# Reading a nanobody interface with dTTP/UTP pyrophosphatase

The target is dTTP/UTP pyrophosphatase, an enzyme that hydrolyses nucleoside triphosphates. The site considered here comprises an acidic loop, the strand that follows it and nearby helices.

Target sequence: MSLFAPPIGFVADTRPLILASSSPRRRELLDRYGYAFTVVEPDPTAECGICSRETPPELVARLAYQKAANVIDKLDRGLVLGCDTVAECVGIVLGKPENREHAREMLRRLRGREHSVYSGLCLWDKESANRIVRVDVSKLWMDAIGDSDLEAYLDTDQWVGKAGAFGFQDGPDWIHLRAGSPTNVVGLPMELLADSLTRM

The binder is a nanobody, starting from this sequence: QLQLVESGGGLVQPGGSLRLSCEASGFAVSSWTMYWYRQAPGKQRELVAFITRKGKIDYADSVKGRFTISRDNAKNTVYLQMNSLRPEDTAIYYCVTIGTMNSRLFVYWGKGTPVTVSS

Folding the sequences together gives this model.
């Protein structure tokens, strides 16, 4: 696979790659781009929550670093990839909806507005102790949909378990990528990863 | 085998026009949002335009009014008509899609087609 014209977002590297994440979407992105990797899940304590003074880019940078740091301590060798992703609208970080009413509130906050997806990315080489922490940003726009369209969407299962109550890649025609990486929106900025690999 | 193949790039004088094509194989271009991105030398990749499954279109501010995206479902092809080209439009132009097919994540970039606008 990697010997055909490799996709943007792939860089061949001989170091064993370890994904410090349980995210199915990050695993699928790495797999589809042709990376060989293993998964070592960070301890839950490496995902400690928002500090009251952190901006979204500071938050994702810290959490990506903490996940990588937790996993690097468990290894003799390898290149650890930590990542964290949040959606943010008008200064509010958007998590996964707890129920339909919470999803409605999130979608009402998003409609007719721009929102951002931030990812922190940490690469940490155990042997060299070199590490990079970087942040990527994508900008999204949600059309000012009416309440009937919003309720029709909530009648589907597509909002369940998704930050901001929608899946960009599976979402309705009223959510648009306006700037930045599409893979960042899914949960792992593959373009930034490839660039970062060339710098280590 | 899924494939996006861009064509139509080349050398053009400022003020000229080019039409880029992105031919898809292995999926219908009407099934996903199709994007044009570009990357100038030494710069980050930037979104240029998109067309959604239902035909909604939008553009980056820097190209609005000069570029037109369109889709021909019979030819399984997306186009970018670029008019009034400027030196800052010099870049490699990529066709991109992201979504799900058969419950699997699908992200694909074409190989790119270079566009040079020489002053």
């Amino acid at each position: 696979m990697s010997l055909f014209a490799p996709p943007i977002g792939f860089v061949a590297d001989t170091r064993p790659l370890i994904l410090a994440s349980s995210s199915p979407r990050r695993r699928e992105l790495l797999d589809r781009y042709g990376y060989a990797f293993t998964v070592v899940e960070p301890d839950p304590t490496a995902e400690c929550g928002i500090c009251s003074r952190e901006t979204p880019p500071e938050l994702v940078a810290r959490l990506a670093y903490q996940k990588a740091a937790n996993v690097i301590d468990k290894l003799d060798r390898g290149l650890v990839l930590g990542c964290d992703t949040v959606a943010e609208c008008v200064g509010i970080v958007l998590g996964k909806p707890e129920n339909r009413e919470h999803a409605r509130e999130m979608l009402r906050r998003l409609r007719g507005r721009e929102h951002s997806v931030y990812s922190g990315l940490c690469l940490w080489d155990k042997e060299s102790a070199n590490r990079i922490v970087r942040v990527d940003v994508s900008k999204l726009w949600m059309d000012a949909i009416g309440d009937s369209d919003l309720e029709a969407y909530l009648d589907t299962d597509q909002w369940v378990g998704k930050a901001g109550a929608f899946g960009f890649q599976d979402g309705p025609d009223w959510i648009h990528l306006r700037a930045g990486s599409p893979t960042n929106v899914v949960g792992l900025p593959m373009e930034l990863l490839a660039d970062s690999l060339t710098r280590m | 085998q899924l494939q996006l193949v861009e064509s139509g790039g080349g050398l053009v004088q400022p003020g000229g026009s080019l039409r880029l094509s992105c031919e898809a194989s292995g999926f219908a271009v009407s099934s996903w949002t199709m994007y044009w991105y570009r990357q100038a030398p030494g710069k980050q990749r930037e979104l240029v335009a998109f067309i959604t499954r239902k035909g909604k279109i939008d553009y980056a501010d820097s190209v609005k009014g000069r570029f037109t995206i369109s889709r021909d479902n019979a030819k399984n092809t997306v186009y970018l008509q670029m008019n009034s080209l400027r030196p800052e439009d010099t870049a490699i132009y990529y066709c991109v899609t992201i979504g799900t097919m058969n419950s699997r994540l699908f992200v694909y970039w074409g190989k790119g087609t270079p566009v040079t606008v020489s002053s």

All structures and effects on binding are computed, not measured. Numbering runs sequentially along each chain rather than following an antibody scheme. Each variant edits the running best, initially the starting nanobody.

## The binding loops across the site

The first variant changes threonine 52 to histidine and aspartate 58 to glutamate in CDR2. Thr52 grazes target Asp173 and His176, while Asp58 forms a salt bridge with target Arg178. Is the pair beneficial, detrimental or neutral?

Prediction: Strongly detrimental. No reliable pose emerges, so contacts cannot explain the loss, and neither edit can be singled out.

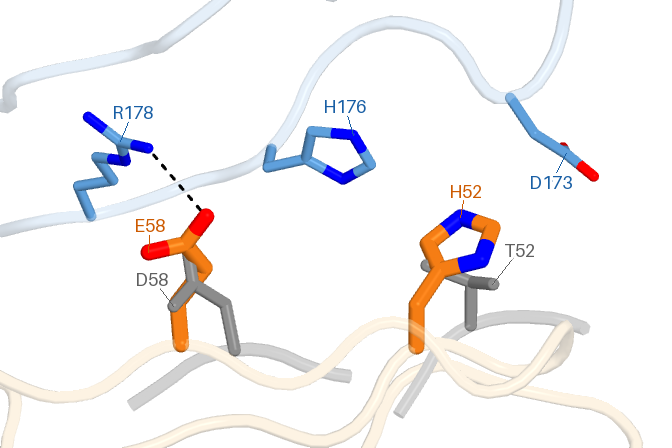
Threonine 52 to histidine and aspartate 58 to glutamate, with old side chains gray, new ones orange and target Asp173, His176 and Arg178 blue. The close-ups each come from a single predicted structure, whose polar contacts are dashed; the text counts only contacts that most of the models share.

In CDR1, Trp32 only brushes target Gln169. Is tryptophan 32 to phenylalanine a help, a hindrance or neither?

Prediction: Neither, really. The smaller ring makes no lasting contact, suggesting that this position contributes little. Trp32 stays.

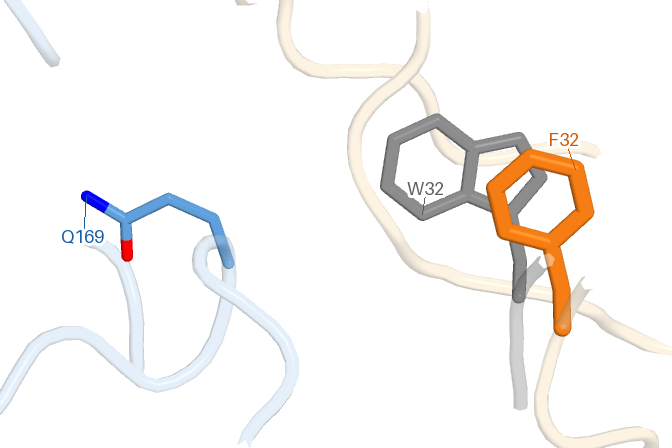
Tryptophan 32 to phenylalanine, beside target Gln169.

Binder Arg53 hydrogen-bonds to the backbone of target Gly171 and pairs with Asp173. In CDR3, Leu105 rests against target Glu28, Leu29, Gln169 and Val186, its backbone bonding to Glu28 and Arg32. With arginine 53 to threonine and leucine 105 to phenylalanine, does binding go down?

Prediction: No, it holds steady. Thr53 loses the arginine's contacts, while Phe105 keeps the leucine's partners except target Glu28. The edits may both be neutral or may cancel. The starting design remains the running best.

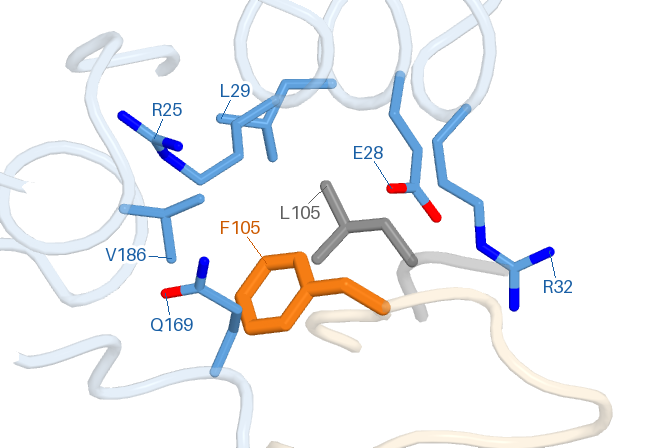
Leucine 105 to phenylalanine, among target Glu28, Leu29, Arg32, Gln169 and Val186.

Now the same leucine is replaced alone. Is complex formation favoured or disfavoured by leucine 105 to phenylalanine?

Prediction: Favoured, and the edit is kept. Phe105 lies against target Leu29, Gln169 and Val186 and retains the backbone bond to Arg32. Its broad ring probably fills this partly hydrophobic patch better. By comparison, replacing binder Arg53 appears to cancel that gain in the previous variant.

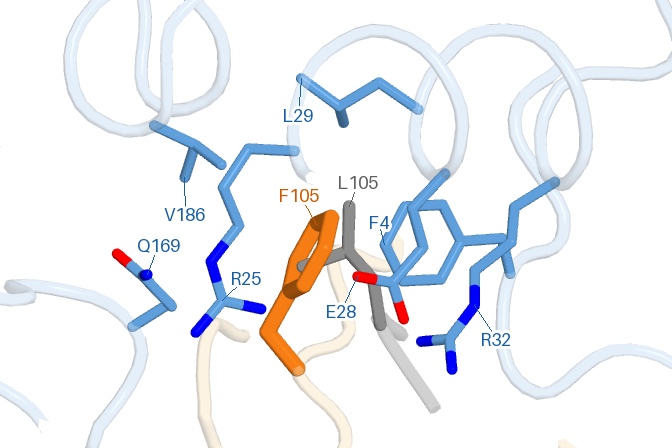
Leucine 105 to phenylalanine, with target Arg25, Leu29, Arg32, Gln169 and Val186.

## Around target Asp173, Arg178 and Pro182

Binder Lys54 and Asp58 form salt bridges with target Asp173 and Arg178, respectively. True or false: lysine 54 to arginine with aspartate 58 to tryptophan strengthens binding?

Prediction: True, binding improves, and both edits carry forward. Arg54 only skims target Pro172 and Asp173, Trp58 lies against target Arg178, and binder Thr52 gains a hydrogen bond to target Asp173. An aromatic face against arginine may outdo an exposed salt bridge, though neither edit is isolated here.

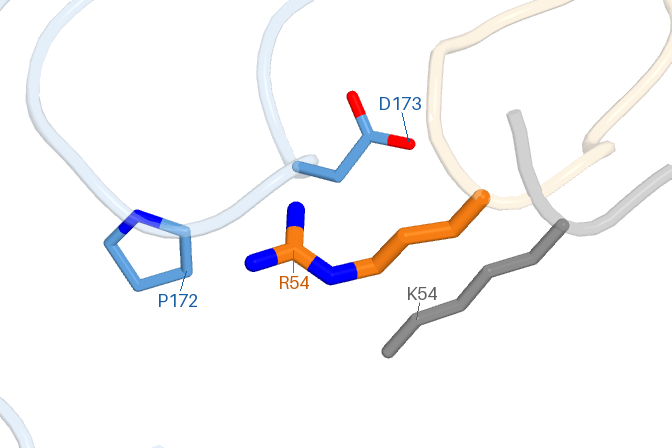
Lysine 54 to arginine, near target Pro172 and Asp173.

Binder Thr52 now touches and hydrogen-bonds to target Asp173. Which label fits threonine 52 to arginine: beneficial, detrimental or neutral?

Prediction: Detrimental, so Thr52 stays. Arg52 makes a salt bridge with target Asp173 and hydrogen bonds to its backbone and to His176. However, binder Tyr37, Leu47 and Ile98 each lose a packing contact. The long side chain seems to win local bonds at the expense of the wider fit.

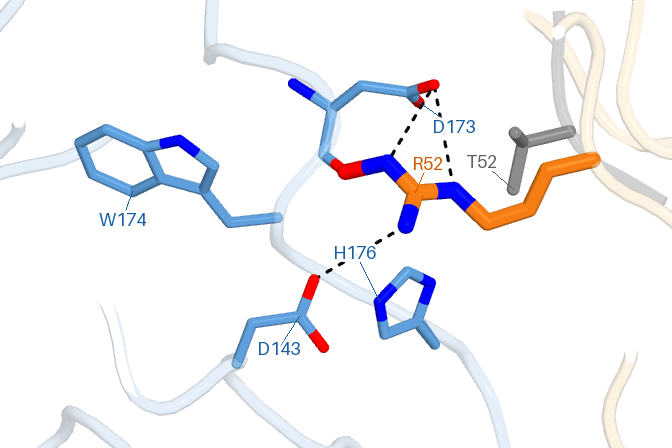
Threonine 52 to arginine, with target Asp143, Asp173, Trp174 and His176.

Binder Thr52 still bonds to target Asp173, and Val107 in CDR3 sits on target Pro182 and Thr183. What is your verdict on threonine 52 to asparagine with valine 107 to leucine: help, hindrance or neither?

Prediction: A major hindrance, and neither edit is kept. Asn52 loses the hydrogen bond and scarcely reaches the target, while Leu107 keeps the valine's partners. The lost bond or the added bulk could be responsible.

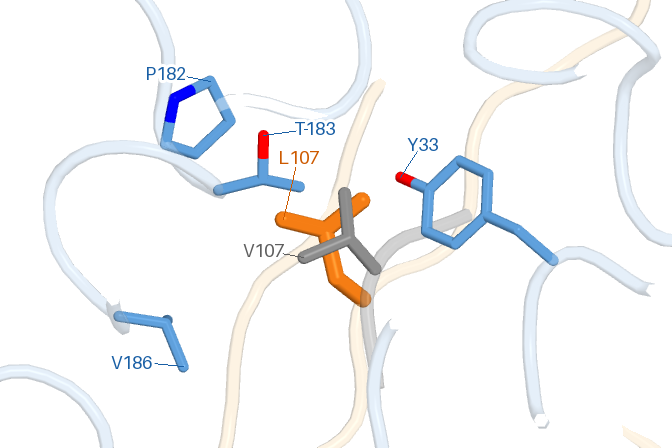
Valine 107 to leucine, near target Tyr33, Pro182, Thr183 and Val186.

Binder Trp58 leans on target Arg178, and Val107 on target Pro182 and Thr183. Binder Ile98 contacts target Phe168, Gln169 and Pro182, its backbone bonding to Gln169. If we change tryptophan 58 to aspartate, isoleucine 98 to phenylalanine and valine 107 to leucine, does binding go down?

Prediction: Yes, it drops steeply, and the running best stands. The binder cannot be placed with confidence, so crowding in CDR3 and loss of the tryptophan's packing are only possible explanations.

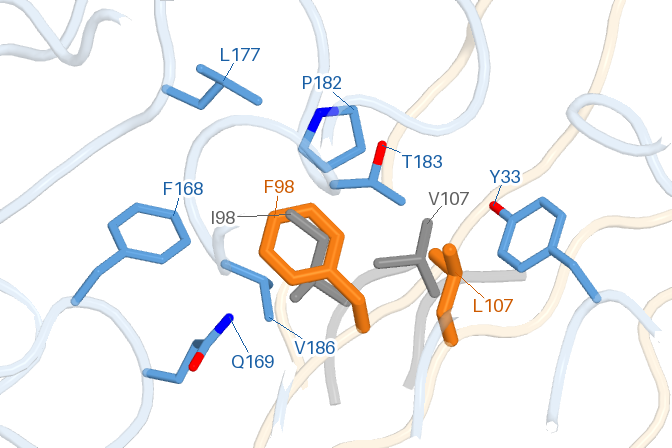
Isoleucine 98 to phenylalanine and valine 107 to leucine, with target Phe168, Gln169, Pro182 and Thr183.

Binder Thr52 bonds to target Asp173, whereas Ser103 in CDR3 has no stable partner on the target. Do threonine 52 to serine and serine 103 to glycine favour or disfavour the complex?

Prediction: They favour it, and both are kept. Ser52 preserves the hydrogen bond, and target Asp173 gains a salt bridge with binder Arg53 and a bond to the backbone of binder Arg54. Removing a methyl group may let CDR2 settle closer. Gly103 makes no lasting contact but could contribute through loop shape.

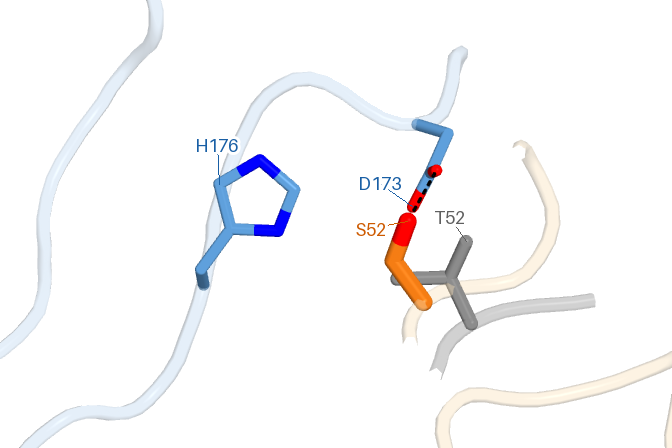
Threonine 52 to serine, beside target Asp173 and His176.

Binder Arg54 now presses against target Asp173 and bonds to it through the backbone. True or false: arginine 54 to lysine strengthens binding?

Prediction: False; binding is essentially unchanged. Lys54 forms a salt bridge with target Asp173 while binder Ser52 loses its bond there, plausibly an even trade. Arg54 stays. The tie hints that Trp58 drives the earlier paired gain.

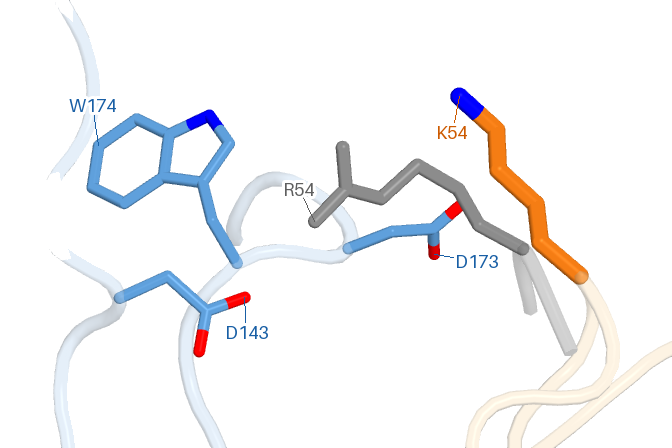
Arginine 54 to lysine, with target Asp143, Asp173 and Trp174.

## The target strand and the Arg32 helix

Tyr35 in CDR1 rests on target Leu177. Is tyrosine 35 to phenylalanine beneficial, detrimental or neutral?

Prediction: Strongly detrimental, so Tyr35 remains. Phe35 still touches target Leu177, but binder Arg53 loses its hold on target Asp173, and binder Arg104 its packing against target Glu28. The hydroxyl may support the binding loops indirectly; the local contacts do not explain so large a loss.

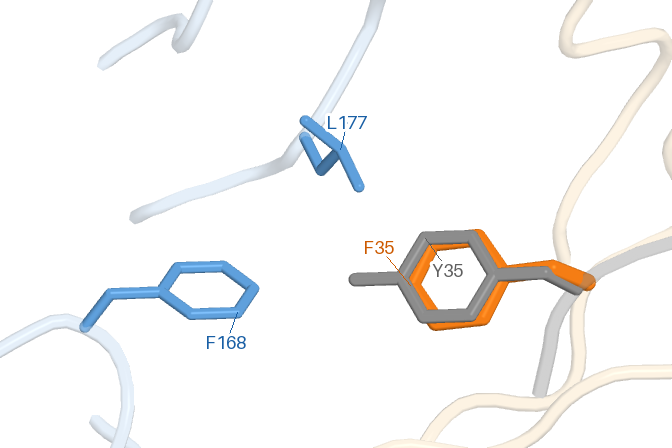
Tyrosine 35 to phenylalanine, beside target Phe168 and Leu177.

Binder Tyr35 touches target Leu177, and binder Ser52 bonds to target Asp173. Would tyrosine 35 to arginine with serine 52 to tryptophan help, hinder or do neither?

Prediction: It hinders greatly, and both edits are dropped. There is no dependable structure to interpret. A charge beside hydrophobic target Leu177 and a bulky ring replacing serine are both plausible liabilities.

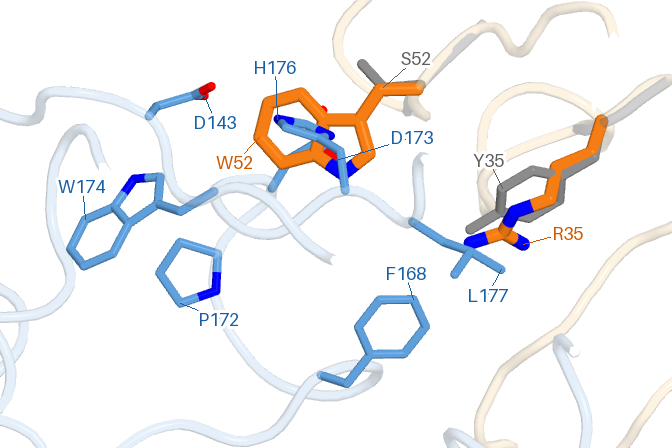
Tyrosine 35 to arginine and serine 52 to tryptophan, overlaid on the earlier design's pose, with target Phe168, Asp173, His176 and Leu177.

Tyr108 in CDR3 makes only glancing contact with target Arg32. If we introduce tyrosine 108 to arginine, does binding fall?

Prediction: No, it holds steady. Arg108 has no persistent target contact, suggesting a peripheral position that tolerates charge. The running best keeps Tyr108.

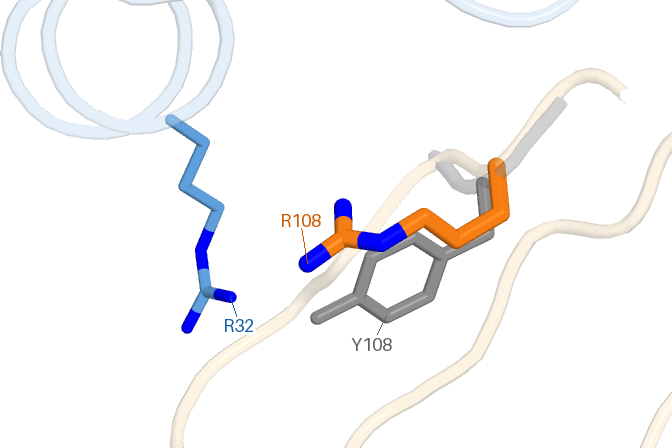
Tyrosine 108 to arginine, near target Arg32.

Phe50 in CDR2 lies against target His176, while Gly99 and Thr100 in CDR3 just reach target Gln169. Is the complex favoured or disfavoured by combining phenylalanine 50 to tyrosine, glycine 99 to alanine and threonine 100 to glutamine?

Prediction: Favoured, and all three are kept. Tyr50 retains the ring contact and adds a hydrogen bond to target Arg178. Ala99 makes no stable contact, and Gln100 only brushes target Phe168 and Gln169. The new hydroxyl offers a likely explanation, although no variant isolates it.

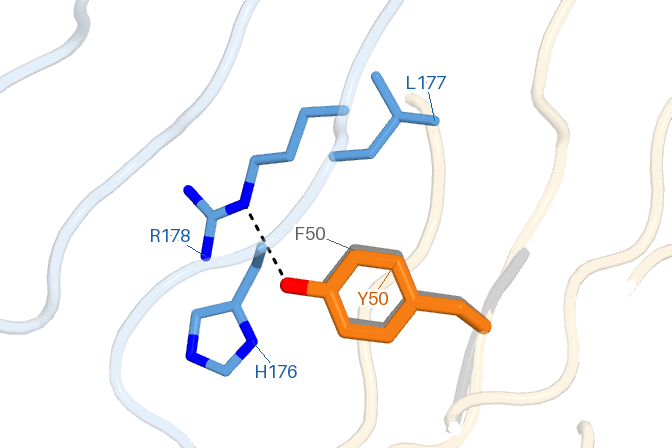
Phenylalanine 50 to tyrosine, along target His176, Leu177 and Arg178.

Binder Tyr35 meets target Leu177, Tyr50 engages target His176 and Arg178, and Gln100 skims target Phe168 and Gln169. True or false: tyrosine 35 to tryptophan, tyrosine 50 to glutamate and glutamine 100 to leucine together strengthen binding?

Prediction: False; binding gets weaker. Trp35 adds contact with target Phe168, and Leu100 with target Asp170. Glu50 pairs with target Arg178 and bonds to His176 and the Leu177 backbone. Yet binder Arg53 again loses target Asp173. That loss, or the cost of burying glutamate, may outweigh the gains.

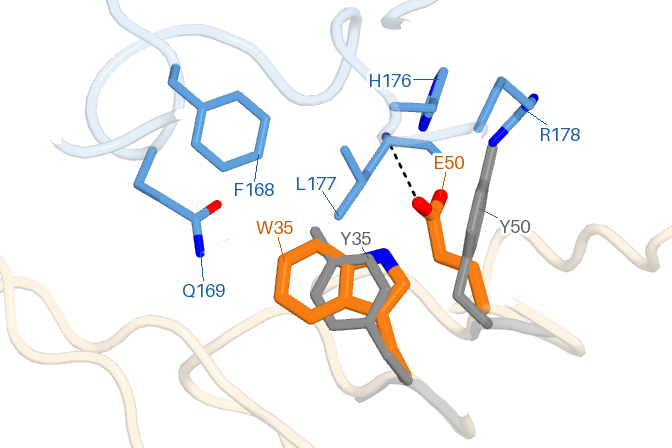
Tyrosine 35 to tryptophan and tyrosine 50 to glutamate, with target Phe168, His176, Leu177 and Arg178.

## The whole interface

The overall best carries Tyr50, Ser52, Arg54, Trp58, Ala99, Gln100, Gly103 and Phe105. It is predicted to bind far better than the start, with a confidently modelled interface.

Its sequence: QLQLVESGGGLVQPGGSLRLSCEASGFAVSSWTMYWYRQAPGKQRELVAYISRRGKIWYADSVKGRFTISRDNAKNTVYLQMNSLRPEDTAIYYCVTIAQMNGRFFVYWGKGTPVTVSS

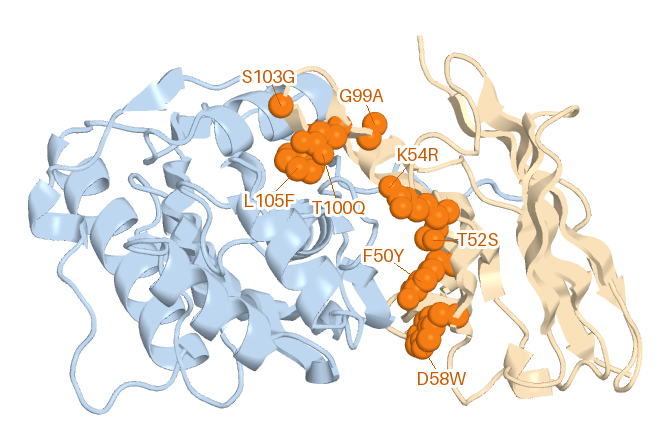
The final complex, with the target pale blue, the binder pale orange and side chains that differ from the start as orange spheres.

At the target's acidic loop, the predictions favour a small hydrogen-bonding side chain at binder position 52, arginine at 53, and arginine or lysine at 54, all gathered around target Asp173. Along the strand they favour aromatics: Tyr35 on target Leu177, Tyr50 on target His176 and Arg178, and Trp58 on that same arginine.

In CDR3 they favour Phe105, which finally sits against target Arg25, Phe168 and Val186. Hydrophobic binder Ile98 and Val107 join framework Tyr37 and Trp109 around target Pro182. Binder positions 32 and 108 appear more forgiving.

The predictions argue against replacing binder Tyr35 or enlarging position 52 and, less certainly, against removing Arg53 or enlarging positions 98 and 107. They also caution against new salt bridges that come at the expense of contacts elsewhere.